The target, a response regulator transcription factor from Methylophilaceae, or possibly one domain of it: MNVLLIEDSALIRNVINESLEECTDISISTYAETQHHAIELLKLEQFDMLLVDIELSQGNGFEVIKFAQSAEYLFSPPVIIILTNNASSYYRLMAKQLGVNFFFDKSMDFDLAIETITNVAFKFTHPH

The starting minibinder, 64 residues long: MTILEQRKAAREAYVAALEDKLASGDYGSEEGKRQAEHQLKGSHASLKINTVLVMEEEARRAAQ

In silico complex, binder last:
């Protein structure tokens, strides 16, 4: 399972990578720090999963998700998982309206997010 | 104390409780031990995240 990590903190990216290093079903080969860079990567290759932080150094993660769901996106739709500092009820509603099934607060839900990511990847590689 | 600092402190307390459980053998079975070890690994990763979030908030405040 090929994953695009959209996260502007190198320290956070390192913890995510460490937390998933034993999961053989996942490869986080590529990351983006900005909305613009994430969208350019989505134009160039297919990803099986997006790990999306809403608040980015440039732009926001909802715009990346909207692009991945738009007619301009030419690959098979990825599984979208939001992992963000800002888990307001407003952002949860916006995620639900976009049909995003997985929304996690970094400060409260990180262990559950990692467990969910690994379970989704396992089901992706073992459909039976 | 900020919200992020409160969450970090709560995670620290939870990690300490899991460490005490494992050290004392208070898990009832080998399956209980594996479950506690799994929970501890996840809680350590969460504590790293909480620590980074507190550090980044402090850095933003110091830059103001």
């Amino acid at each position: 399972m090929n994953v695009l990590l959209i996260e502007d903190s190198a320290l956070i990216r390192n913890v995510i990578n460490e937390s998933l290093e034993e999961c053989t079903d996942i490869s986080i080969s590529t990351y983006a720090e900005t909305q613009h860079h994430a969208i350019e990567l989505l134009k160039l290759e297919q990803f099986d999963m997006l790990l999306v932080d809403i608040e980015l150094s440039q732009g926001n993660g909802f715009e990346v998700i909207k692009f991945a769901q738009s007619a301009e996106y030419l690959f098979s739709p990825p599984v979208i998982i939001i992992l963000t500092n800002n888990a307001s009820s407003y952002y949860r509603l916006m995620a639900k309206q976009l049909g995003v099934n997985f929304f996690f607060d970094k400060s409260m839900d990180f262990d559950l997010a990692i467990e969910t990511i690994t379970n989704v990847a396992f089901k992706f590689t073992h459909p039976h | 104390m900020t919200i992020l600092e409160q969450r970090k402190a709560a995670r620290e307390a939870y990690v300490a409780a899991l460490e005490d459980k494992l050290a004392s053998g208070d898990y009832g079975s080998e399956e209980g031990k594996r479950q506690a070890e799994h929970q501890l690994k996840g809680s350590h990763a969460s504590l790293k995240i909480n620590t980074v979030l507190v550090m980044e908030e402090e850095a933003r405040r110091a830059a103001q």

The target's site combined a hydrophobic patch (Leu11, Ile12, Val15, Phe110), a loop running from Lys106 to Met108, and an acidic rim (Glu18, Glu22, Asp105, Asp111). The binder laid its second helix across the patch, while its first helix reached the loop and the two aspartates. All structures and binding effects described here were computational predictions, not measurements.

## Step 1: positions 7, 43 and 46

The Arg7Lys+Ser43His+Ser46Tyr variant was predicted to bind far worse than the starting design. Binder Arg7 had formed a salt bridge with target Asp105, Ser46 had hydrogen-bonded to the backbone of target Asp111, and Ser43 had lacked steady contacts. Tyrosine may have crowded the loop, but no reliable complex emerged to show it.

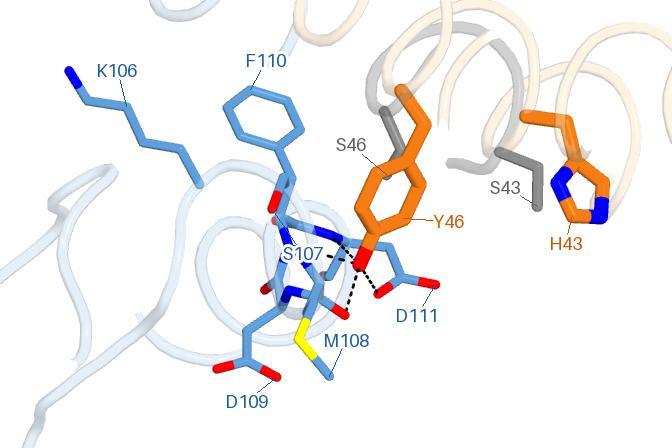
Ser46Tyr and Ser43His beside target Lys106 to Asp111, with old side chains gray, new ones orange and target residues blue. Only one of the repeated predictions is pictured each time, with dashes for its possible hydrogen bonds; the text follows the consensus of the predictions, so the two can differ.

## Step 2: positions 49 and 53

Ile49Met+Leu53Asn strengthened predicted binding, and this variant became the parent sequence. Like isoleucine, flexible Met49 rested against target Ile12, Val15, Lys106 and Phe110. Asn53 traded leucine's packing against target Lys106 and Ser107 for a hydrogen bond to Asn85, suggesting that this edge welcomed an amide. Binder Arg11 also gained a bond to the backbone of target Met108. Neither swap could be credited alone.

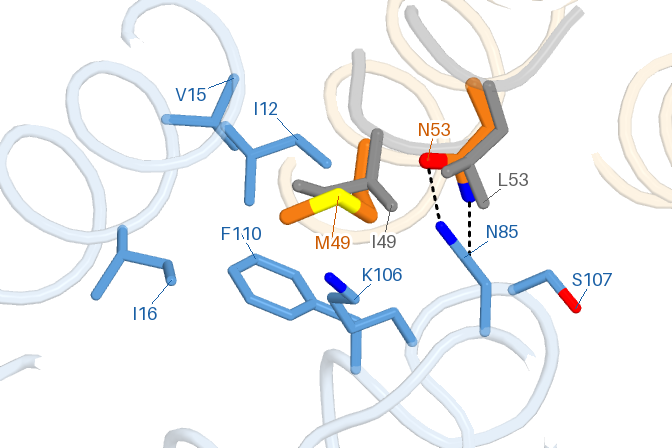
Ile49Met and Leu53Asn with target Ile12, Val15, Asn85, Lys106 and Phe110.

## Step 3: positions 48 and 52

With Lys48Leu+Val52Tyr in place, the binder fell far short of the parent sequence in predicted binding. Its placement became uncertain. Leucine could not reproduce Lys48's salt bridge to target Glu18, and tyrosine was possibly too large where Val52 had met target Leu11, Ile12 and Val15.

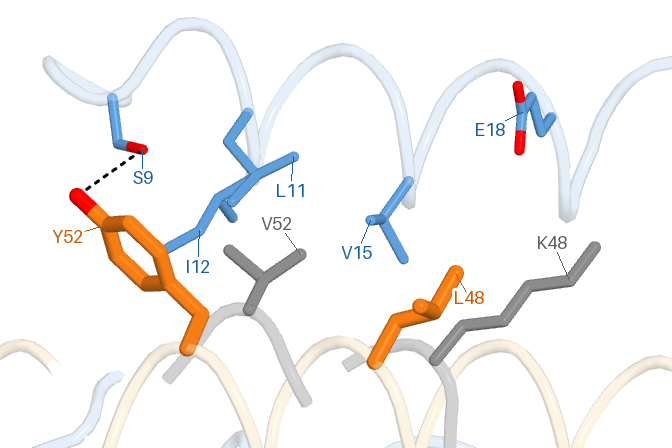
Val52Tyr and Lys48Leu near target Leu11, Ile12, Val15 and Glu18.

## Step 4: positions 4, 49 and 56

With Leu4Met+Met49Phe+Glu56Gln, computed affinity fell sharply. Binder Leu4 had only grazed target Ser107, whereas Glu56 had bonded to Ser9 and leaned on Ile12. No dependable arrangement was found, perhaps because a rigid ring at 49 could not fit the patch as methionine had.

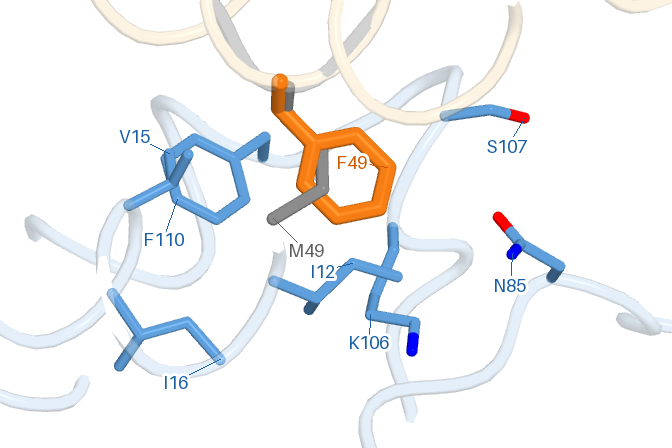
Met49Phe among target Ile12, Val15, Ile16, Lys106 and Phe110.

## Step 5: positions 4, 49 and 56

Predicted affinity after Leu4Ala+Met49Lys+Glu56Asn stood far below that of the parent sequence. The complex was again unresolved. Lysine would have brought a charge into the hydrophobic patch, next to target Lys106, and the shorter Asn56 might have struggled to reach target Ile12.

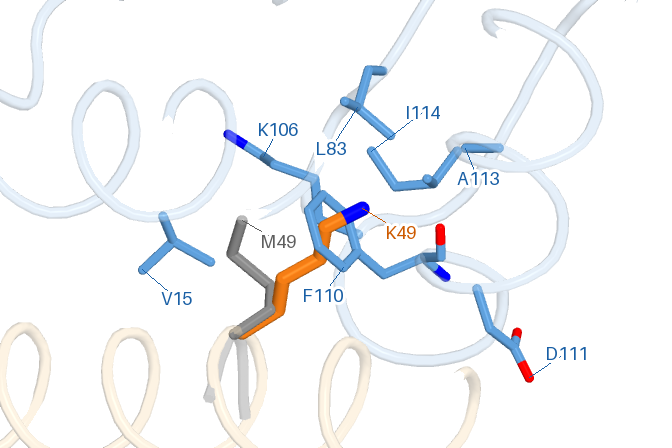
Met49Lys, laid onto the parent's pose, near target Val15, Lys106, Phe110 and Ile114.

## Step 6: positions 7 and 56

The Arg7Lys+Glu56Asp variant was predicted to bind the target worse. Lys7 retained arginine's contacts with target Ser107 and Met108 but missed the Asp105 salt bridge. Asp56, one carbon shorter than glutamate, kept the bond to target Ser9 but no longer touched Ile12. Both swaps preserved charge, yet each shed a contact.

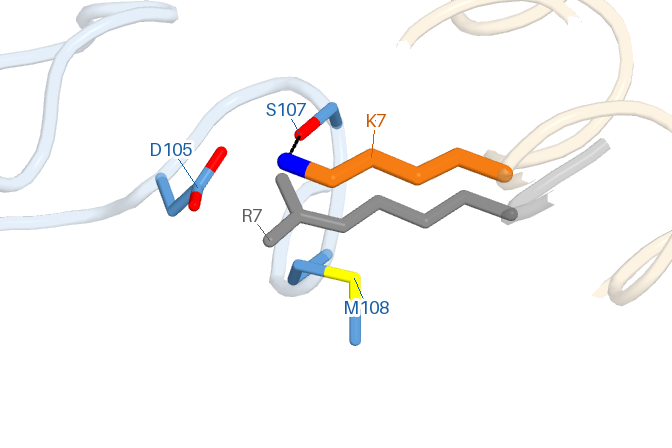
Arg7Lys beside target Asp105, Ser107 and Met108.

## Step 7: positions 11, 48 and 56

Arg11Glu+Lys48His+Glu56Leu greatly weakened predicted binding. No trustworthy structure resulted. The swaps removed the side chains that had engaged the target's Met108 backbone, Glu18 and Ser9, respectively. They also made the binder more negative, plausibly a poor match for the acidic rim.

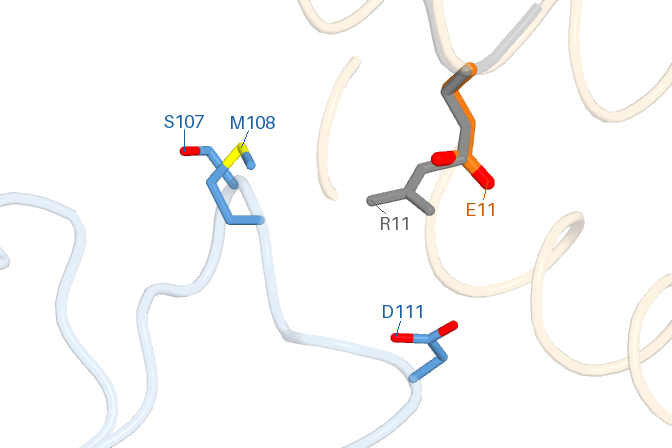
Arg11Glu, superimposed on the parent's pose, with target Ser107, Met108 and Asp111.

## Step 8: positions 7, 46 and 56

With Arg7Phe+Ser46Arg+Glu56Gln in place, the binder underperformed the parent sequence in the predictions. Phe7 held none of arginine's contacts, and Arg46 lay against target Asp111 without serine's backbone bond. Gln56 preserved both of glutamate's contacts, pointing suspicion at the other swaps. Binder Arg11 lost its backbone bond too, and fresh packing by binder Met1, Gln6 and Asn50 on the target loop evidently did not compensate.

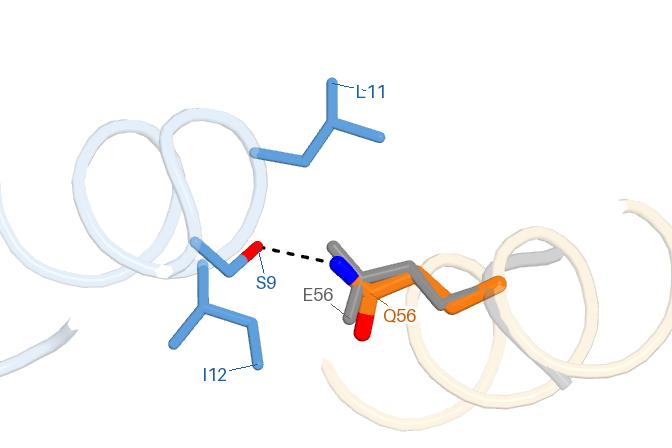
Glu56Gln next to target Ser9, Leu11 and Ile12.

## Step 9: positions 41 and 52

With Lys41Gln+Val52Phe, modelled affinity dropped steeply. The binder found no convincing position. As in step 3, an aromatic ring at 52 came with the removal of a salt bridge, here from binder Lys41 to target Glu22, so crowding and lost charge could not be separated.

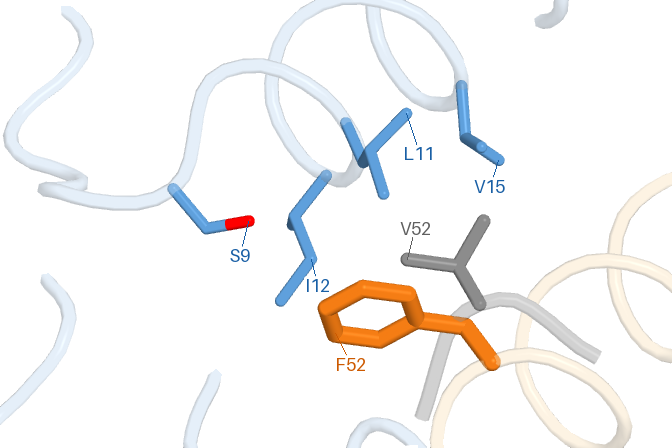
Val52Phe with target Ser9, Leu11, Ile12 and Val15.

## Step 10: positions 7 and 41

Computed affinity after Arg7Lys+Lys41Asn lay far below that of the parent sequence. This time Lys7 kept all of arginine's contacts, including the salt bridge to target Asp105. Short, neutral Asn41 lost the bridge to target Glu22 and gained no steady partner, making it the likelier cause, although the swap was not tested alone.

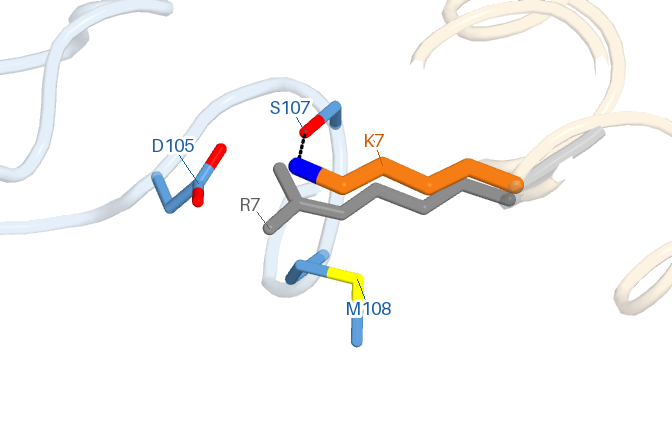
Arg7Lys with target Asp105, Ser107 and Met108.

## Step 11: positions 45 and 46

The Ala45Val+Ser46Gln variant was predicted to bind better and became the parent sequence. Val45 offered target Phe110 a larger nonpolar surface than alanine had. Where serine had bonded only to the backbone of target Asp111, Gln46 reached that of Lys106, Ser107, Phe110 and Asp111, and packed against Met108, Phe110 and Asp111. A long amide that both donates and accepts hydrogen bonds apparently suited this loop. The pair gained even though binder Arg11 lost its bond to target Met108.

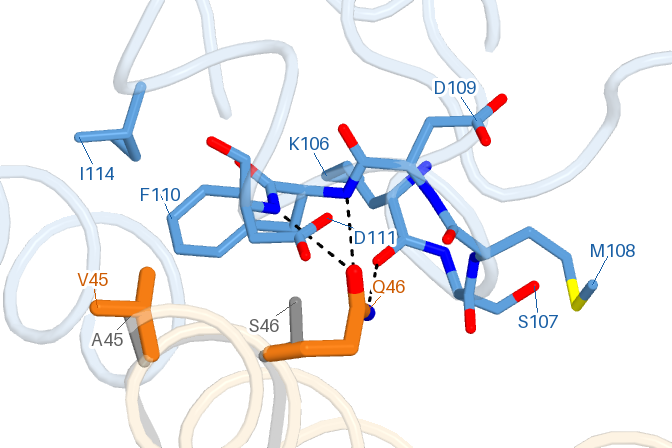
Ser46Gln and Ala45Val along target Lys106 to Asp111.

## Step 12: positions 11 and 56

Arg11Tyr+Glu56Leu weakened predicted binding. Binder position 11 barely met the target before or after. Leu56 packed against target Leu11 and Ile12 but could not hydrogen-bond to Ser9, and binder Asn50 lost its bond to the Ser107 backbone. Extra hydrophobic contact seemingly did not repay these polar losses.

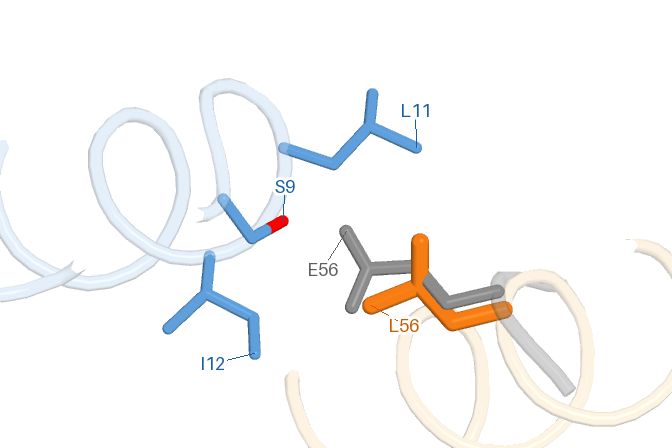
Glu56Leu beside target Ser9, Leu11 and Ile12.

## Step 13: positions 46 and 49

With Gln46Thr+Met49Trp in place, the binder trailed the parent sequence by a wide predicted margin. No credible complex formed. Threonine was probably too short for glutamine's network of backbone bonds, and tryptophan, like phenylalanine earlier, may have overfilled methionine's place on the patch.

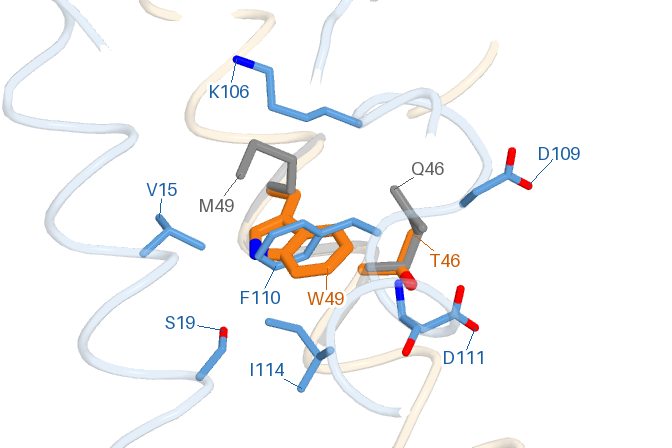
Met49Trp and Gln46Thr, laid onto the parent's pose, near target Val15, Lys106, Phe110 and Asp111.

## Step 14: positions 45 and 46

With Val45Arg+Gln46His, predicted affinity fell. Arg45 left target Phe110 for Ser19. His46 still lay along the loop but bonded only to the backbone of target Ser107, perhaps because its ring lacked glutamine's flexibility. Binder Val52 also lost target Val15, and Asn53 lost Asn85, suggesting that the helix had shifted.

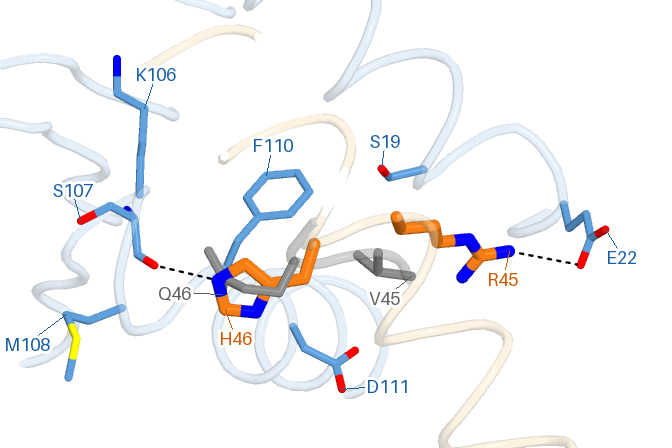
Gln46His and Val45Arg with target Ser19, Ser107, Met108 and Phe110.

## Step 15: positions 7, 11 and 48

Expected affinity after Arg7Thr+Arg11Asn+Lys48His stood far below that of the parent sequence. The binding mode became unclear. Binder Arg11 and Lys48 had by then been only marginal contacts, so losing Arg7's hold on target Asp105, Ser107 and Met108 was a plausible cause, as was removing three positive charges facing an acidic surface.

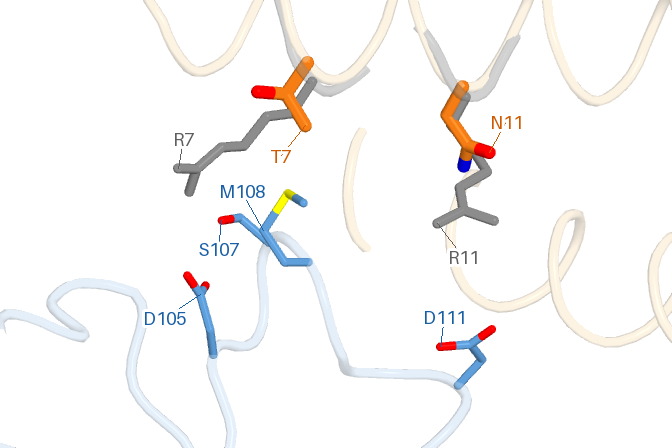
Arg7Thr and Arg11Asn, superimposed on the parent's pose, near target Asp105, Ser107, Met108 and Asp111.

## Step 16: positions 2, 15 and 53

The Thr2Ser+Val15Ile+Asn53Gln variant was predicted to bind better and was carried forward. Binder positions 2 and 15 made no steady target contact before or after. Gln53 kept the bond to target Asn85 and restored the packing on Lys106 and Ser107 that leucine had once supplied, while binder Arg7 lost some packing on Ser107. Glutamine's extra carbon was the most evident explanation, though indirect effects of the other swaps remained possible.

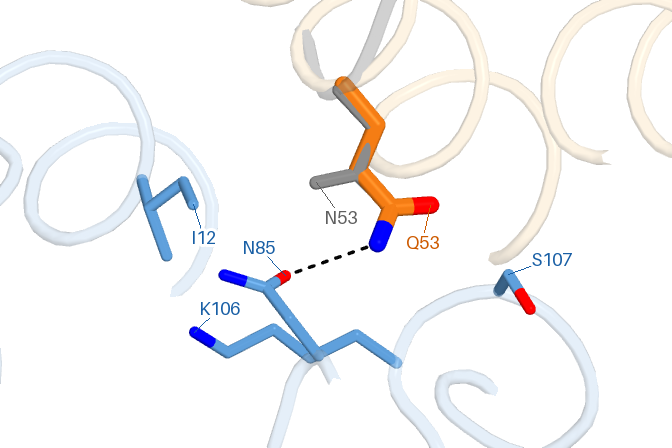
Asn53Gln with target Ile12, Asn85, Lys106 and Ser107.

## The resulting design and the target's preferences

The best design combined the swaps of steps 2, 11 and 16: MSILEQRKAAREAYIAALEDKLASGDYGSEEGKRQAEHQLKGSHVQLKMNTVQVMEEEARRAAQ

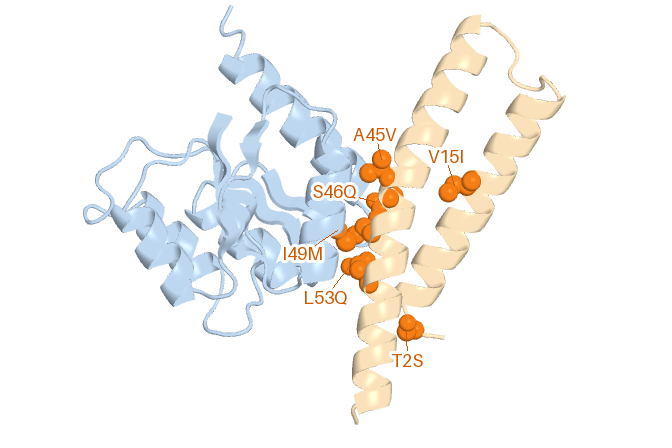
The whole final complex, with the target pale blue, the binder pale orange and side chains that differ from the start as orange spheres.

This design was predicted to bind far better than the start, with a confidently modelled interface.

On the target's hydrophobic patch, the predictions favored moderate aliphatic side chains: binder Val45 against Phe110, Met49 among Ile12, Val15, Lys106 and Phe110, and Val52 against Leu11, Ile12 and Val15. Around it, they favored polar side chains long enough to bond and pack at once: binder Gln46 on the loop backbone, Gln53 at target Asn85, Glu56 at Ser9 and Arg7 at Asp105 and Ser107. Binder Asn50 and His38 added hydrogen bonds to the target's Ser107 backbone and Glu115.

The predictions disfavored aromatic rings at binder positions 46, 49 and 52, positive charge at 45, 46 or 49, and shorter or nonpolar residues at 7 and 56. They also favored keeping positive charge toward the acidic rim, including Lys41, although its salt bridge was not among the final contacts. Because swaps always came in groups, each preference remained an inference.